Biochemist: A tryptophan sits in the loop between a helix and a strand at this site on the target, a DUF4177 domain-containing protein from Lewinellaceae. Both chains are numbered sequentially, without antibody numbering.

Target: MNLKKYEYKIVEATRKGKWQSEIDVDANEDILIGLGLEGWELIQVSPHVQNNGLTAYLYYLKRELPPEDLV

Starting nanobody: QVQLVESGGGSVQAGGSLRLSCAASGRTSSINYIAWFRQAPGKERENVAVIRLSRDKTYYAESVKGRFTISRDNAKNTVYLQMNSLKPEDTAVYYCAAIVSKTMFTITESSADYWGQGTQVTVSS

The two are predicted to dock like this:
């Protein structure tokens, strides 16, 4: 029986500017495609309203560790 | 509504080259991305290259970067994967996949709306 092990990553969605909640769609597409090519799976996107009233969006990702790396 | 047919697979010695084709038919104007995946025996299917059709933007896994190149021929509705400097580790069944819908996502096996049947690539040492 092979136990699968995972590593996790949280990435903030790139916004169009530091003082804007609007995300930069093209930049985020590039980031997510690149992460997928390295085995990352997007599992959740969560909004986070900050104290200054802006919304940050967080990407929660997982990736299966290779069995050789579990020693 | 979309059909994909891969071709160009075969056997080659290490250091050699192959060019795979993915011919698309049907409602091809709805396709946003074409991705190449591969699956070696006993392994999970992995994404190796992506083309964003609206801007001809290409993305590559680190394991193939510099060796593999995606291009396309719009007149033939065909995407190519040029594979150079092939290694035994590149041995796999290669699949093209079409992604029609787009949401905030990574491109994984579950992202694809349509798949080809695959073409075998074998690289001998």
């Amino acid at each position: 029986m092979n136990l699968k092990k995972y590593e996790y990553k949280i990435v903030e969605a790139t916004r169009k500017g530091k003082w804007q909640s609007e995300i930069d769609v093209d930049a985020n597409e590039d980031i997510l495609i690149g992460l997928g090519l390295e085995g990352w799976e997007l599992i959740q996107v969560s909004p986070h309203v900050q104290n200054n009233g802006l919304t940050a969006y967080l990407y929660y990702l997982k990736r299966e560790l290779p069995p050789e790396d579990l020693v | 509504q979309v059909q994909l047919v891969e071709s160009g697979g075969g056997s080659v010695q290490a250091g050699g080259s192959l060019r795979l084709s993915c011919a698309a038919s049907g409602r091809t104007s709805s396709i946003n991305y074409i991705a190449w995946f591969r699956q070696a025996p006993g392994k999970e299917r992995e994404n190796v290259a992506v083309i964003r059709l609206s801007r001809d933007k290409t993305y590559y896994a680190e394991s193939v970067k510099g060796r593999f190149t995606i291009s396309r021929d719009n007149a033939k509705n065909t995407v190519y994967l040029q594979m150079n400097s092939l290694k035994p580790e590149d041995t796999a069944v290669y699949y093209c996949a079409a992604i029609v819908s787009k949401t905030m996502f990574t491109i994984t096996e579950s992202s694809a709306d349509y798949w080809g049947q695959g073409t075998q690539v074998t690289v001998s040492s």

Structural biologist: That is the target's W40, just past the helix carrying E29, D30, L32 and I33. All structures and binding effects here are computed, not measured.

Biochemist: How does T106Y, in the binder's CDR3, affect the favourability of binding?

Structural biologist: It goes down in the prediction. Threonine rests against the target's L32 and G36 and hydrogen-bonds to the backbone of W40 and L42. With tyrosine, no reliable pose emerges; the ring is probably too large so near the backbone.

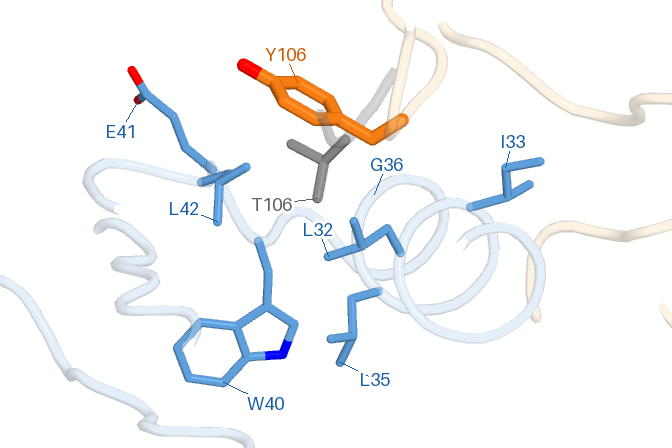
T106Y beside target L32, G36, W40 and L42, with the old side chain gray, the new one orange and target residues blue. Dashes in these pictures mark polar contacts in a single prediction; the text follows the consensus of the predictions, so the two can differ.

Biochemist: I107N, next door: good idea or bad?

Structural biologist: Bad; predicted binding drops. Isoleucine only grazes the target's I33 and G36, yet asparagine leaves the pose uncertain. A polar amide may suit that nonpolar surface poorly.

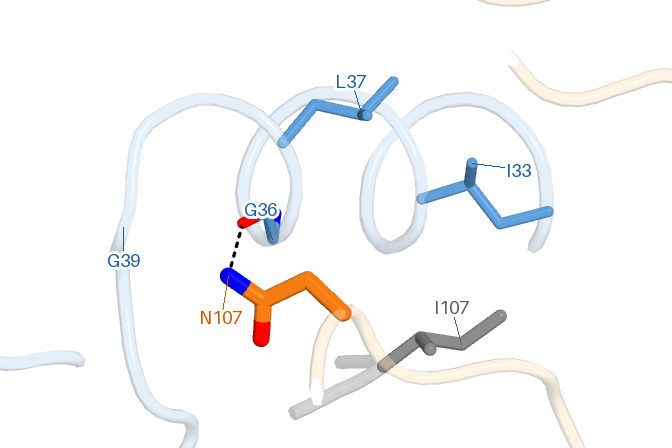
I107N with target I33, G36 and L37.

Biochemist: Does Y33M/I107G gain or lose affinity?

Structural biologist: It loses a great deal of predicted affinity. The binder's Y33, in CDR1, hydrogen-bonds to target E29 and leans on I33. Methionine lacks the hydroxyl, glycine removes the side chain at 107, and no dependable complex forms. I cannot divide the blame.

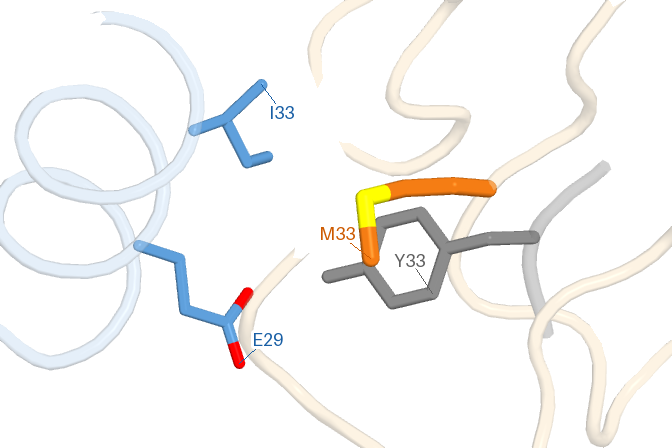
Y33M with target E29 and I33.

Biochemist: What is the expected effect of Y33D alone?

Structural biologist: It is expected to diminish binding. The pose is unresolved, but aspartate would bring a negative charge toward target E29 and offer little to I33.

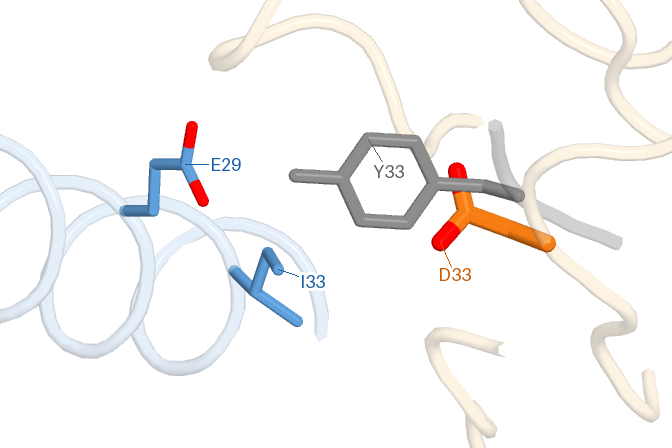
Y33D with target E29 and I33.

Biochemist: Would the opposite charge, Y33K, loosen the hold?

Structural biologist: Yes, sharply, in the model, and no convincing pose remains. Since both charges lose, I infer that the position needs tyrosine's combination of a ring for target I33 and a hydroxyl for E29.

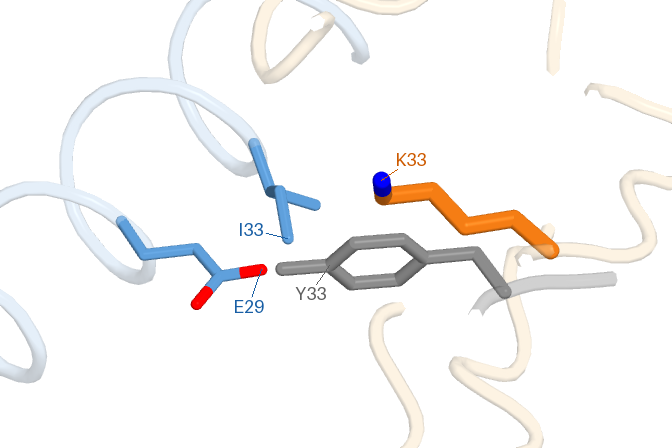
Y33K with target E29 and I33.

Biochemist: Is K102L, in CDR3, tighter or looser?

Structural biologist: Much looser, as predicted. Lysine merely brushes target E29, yet leucine yields no trustworthy pose. Positive charge near the acidic helix may matter, though so light a contact hardly explains the size of the loss.

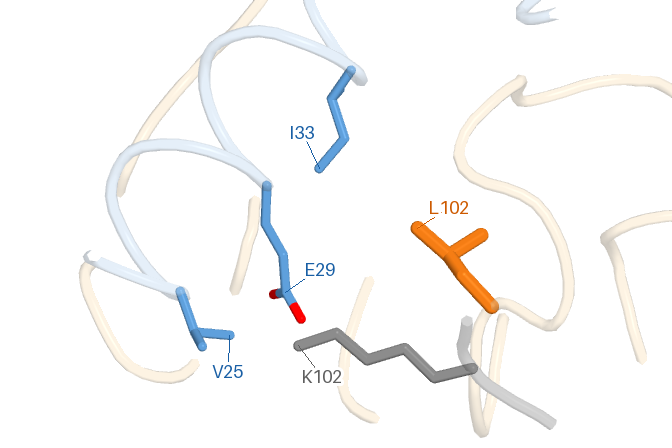
K102L with target V25, E29 and I33.

Biochemist: What does K102H/T108D do to the favourability of binding?

Structural biologist: The computed value falls steeply, and the pose is uncertain. Mostly neutral histidine gives up the charge near target E29, while aspartate adds an acid where the binder's T108 skims target W40 and E41. Either could hurt.

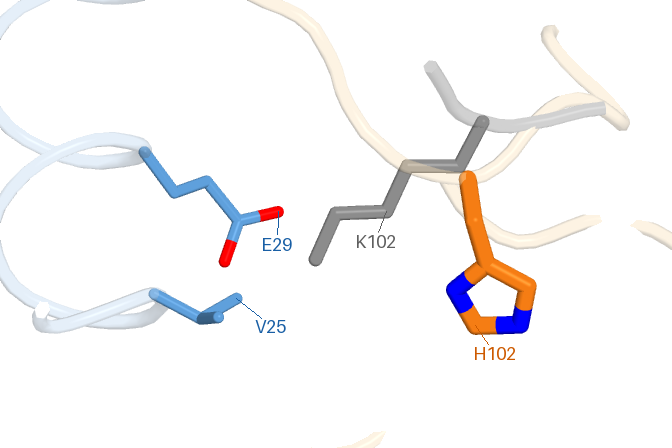
K102H laid onto the earlier design's pose, with target V25 and E29.

Biochemist: Is T108G a good idea?

Structural biologist: Neither good nor bad; predicted binding holds about steady. Threonine's faint contacts with target W40 and E41 disappear, so they apparently contribute little. The starting design remains the current lead.

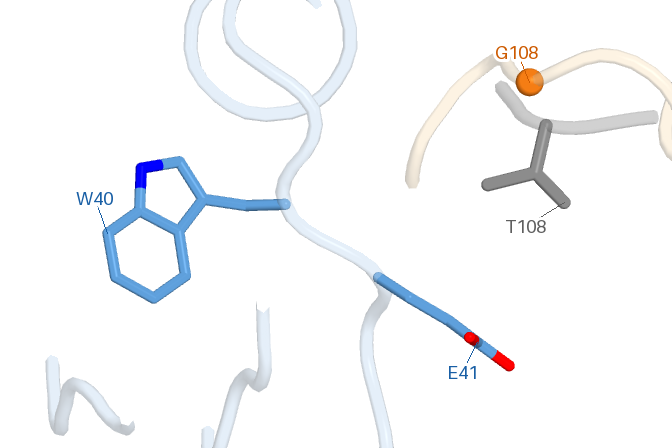
T108G with target W40 and E41.

Biochemist: Does R52K, in CDR2, gain or lose affinity?

Structural biologist: It gains predicted affinity and becomes the current lead. Arginine forms salt bridges with target D26 and E29. Lysine keeps only the E29 bridge and still lies against that residue, while the binder's R55 picks up its own bridge to E29. The slimmer side chain may let the charges arrange themselves better.

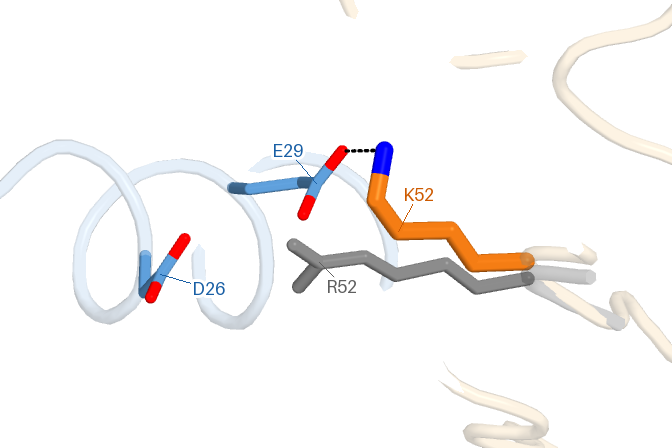
R52K with target D26 and E29.

Biochemist: What should we expect from the binder's Y59F, also in CDR2?

Structural biologist: Greatly diminished binding is expected. Tyrosine lies on target D30 and I33 and hydrogen-bonds to D30. Phenylalanine lacks only the hydroxyl, yet the complex cannot be placed with confidence, which suggests that this bond is an anchor.

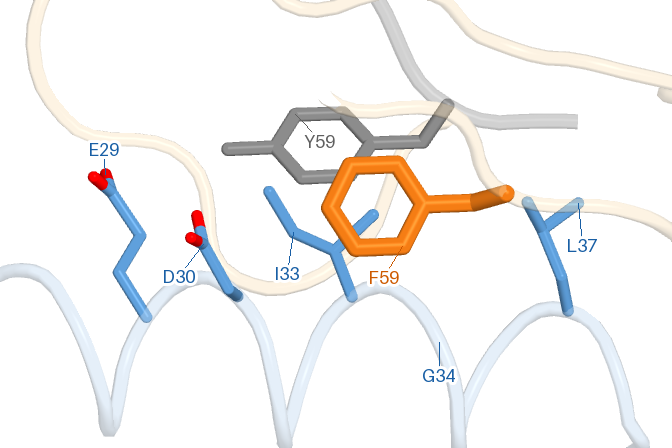
Binder Y59F with target E29, D30 and I33.

Biochemist: Would M104L, in CDR3, loosen the hold?

Structural biologist: No, it tightens the modelled hold and joins R52K in the current lead. Methionine packs against target N28, whereas leucine reaches V25, N28, E29 and L32. Its branched, less flexible side chain seems to fit this stretch of helix more fully.

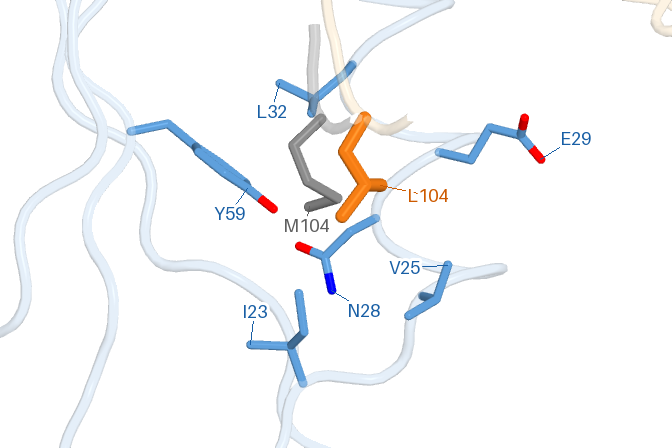
M104L with target V25, N28, E29 and L32.

Biochemist: Against that lead, is T108V tighter or looser?

Structural biologist: Tighter, by prediction, so it is carried forward. Threonine hardly meets target W40 and E41, while valine settles against E41. A methyl replacing the hydroxyl probably suits the glutamate's hydrocarbon stem. That fits the glycine result: little to lose here, but some packing to gain.

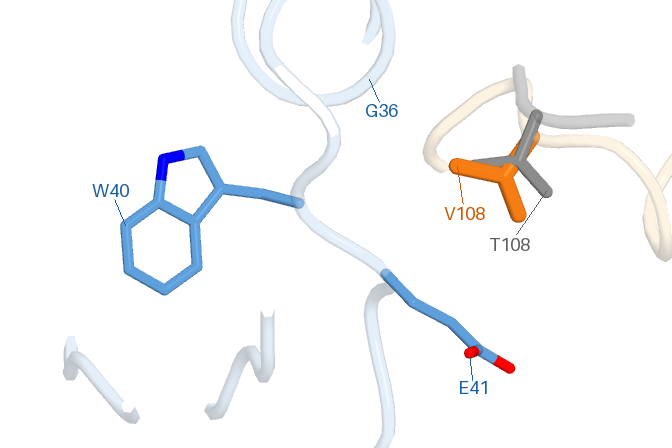
T108V with target G36, W40 and E41.

Biochemist: How does binder Y59F/T106I affect favourability?

Structural biologist: It goes far down in the prediction, with no credible pose. Two hydroxyls vanish: tyrosine's at target D30, and threonine's by the backbone of W40 and L42. Y59F is already very costly alone, so this says little about isoleucine at 106.

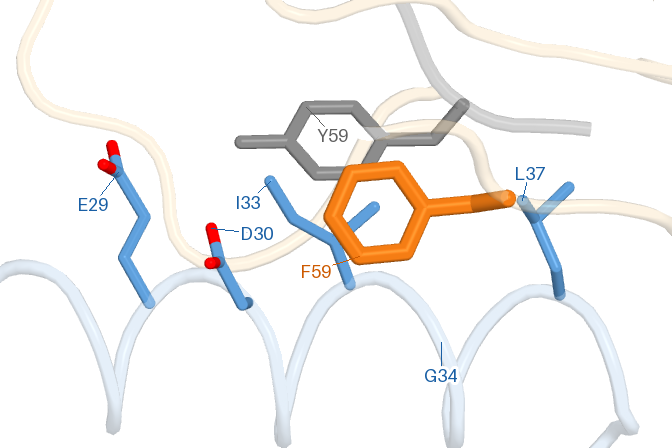
Binder Y59F with target E29, D30 and I33.

Biochemist: V50Y, in CDR2: good idea or bad?

Structural biologist: Bad; computed binding drops severely. Valine nestles against target I33 and L37, and tyrosine leaves the docking unsettled. There is probably no room for a ring.

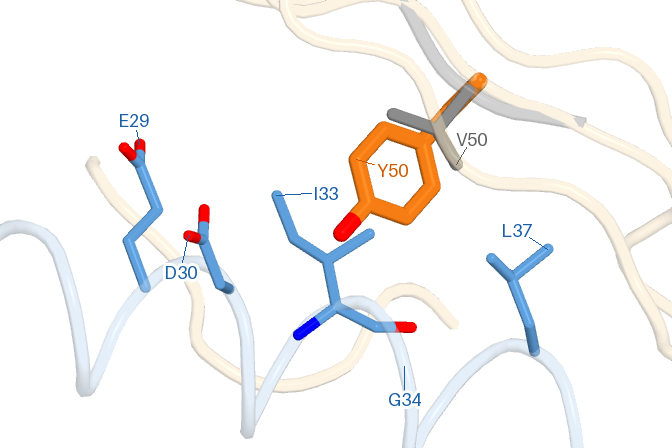
V50Y laid onto the earlier design's pose, with target I33, G34 and L37.

Biochemist: Does V50Q gain or lose affinity?

Structural biologist: It loses heavily in the model, again without a reliable pose. Glutamine would put a longer, polar side chain against target I33 and L37. Both results suggest a snug hydrophobic spot.

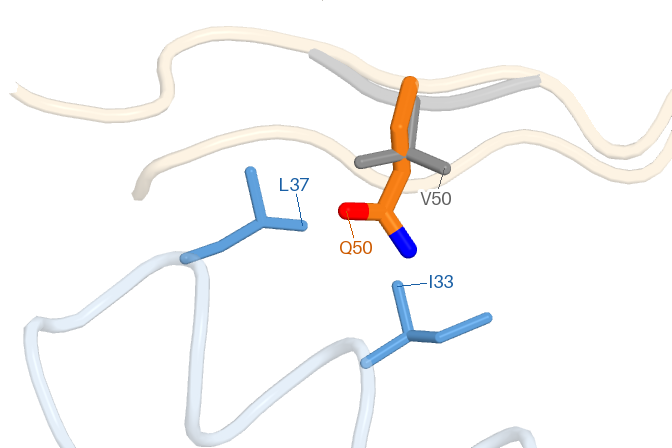
V50Q laid onto the earlier design's pose, with target I33 and L37.

Biochemist: What is the expected effect of D56G/F105I?

Structural biologist: It is expected to enhance binding, and both substitutions enter the current lead. Binder position 56, in CDR2, has no lasting target contact before or after. In CDR3, phenylalanine's packing on target L42 gives way to isoleucine's light touches on L32, I33 and L42. Binder V108 gains target G36, while binder A61 loses L37 and L104 loses V25.

Those contacts do not clearly explain the gain. CDR3 may sit better, or shedding an acid may help near an acidic target, but neither substitution can be credited alone.

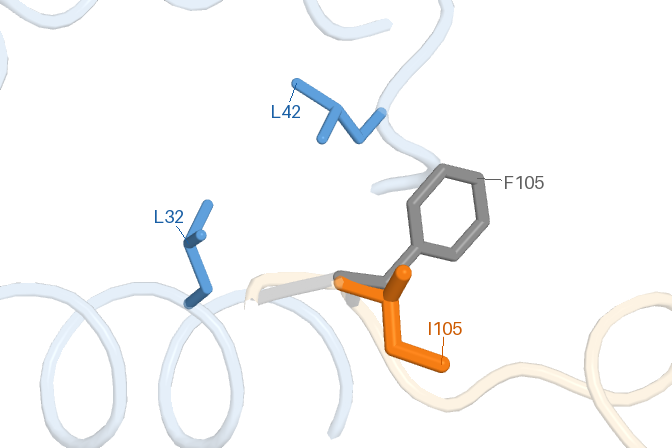
F105I with target L32 and L42.

Biochemist: Would S29D/R55K loosen the hold?

Structural biologist: No, the predicted hold is about unchanged, and the current lead stays. Binder position 29, in CDR1, makes no steady contact either way. R55 has none left in this lead, and lysine only grazes target D26. Binder A61 regains target L37, without evident benefit.

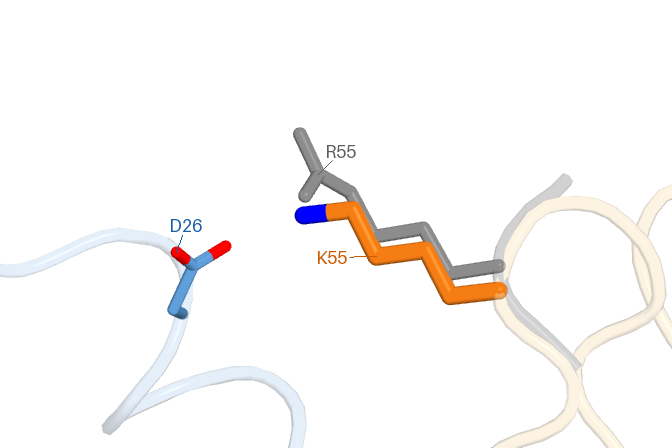
R55K with target D26.

Biochemist: Which design is best overall?

Structural biologist: R52K/D56G/M104L/F105I/T108V, which is predicted to bind far better than the start and has a confidently modelled interface.

Its sequence: QVQLVESGGGSVQAGGSLRLSCAASGRTSSINYIAWFRQAPGKERENVAVIKLSRGKTYYAESVKGRFTISRDNAKNTVYLQMNSLKPEDTAVYYCAAIVSKTLITIVESSADYWGQGTQVTVSS

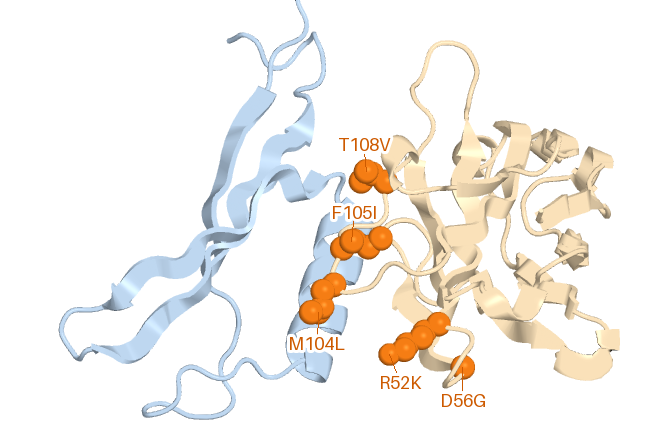
The whole final complex, with the target pale blue, the binder pale orange and the side chains that differ from the start as orange spheres.

Biochemist: So what does this target want from a binder?

Structural biologist: The predictions favor a binder that meets both the acidic and the hydrophobic residues of the helix. Tyrosines at binder positions 33 and 59 do both, hydrogen-bonding to target E29 and D30 respectively while covering I33. Lysines at 52 and 57 form salt bridges with the same two acids, and the lysine at 102 is worth keeping.

For packing, they favor compact nonpolar side chains: binder V50 on target I33, L104 against N28, E29 and L32, and V108 on G36 and E41, with I107 retained. Threonine at 106 supplies a small hydroxyl-bearing side chain by the backbone of target W40 and L42. Isoleucine at 105 and glycine at 56 are supported only as a pair.

Avoid rings at binder positions 50 and 106, polar amides at 50 and 107, either charge at 33, and removing the hydroxyl at 59 or the charge at 102.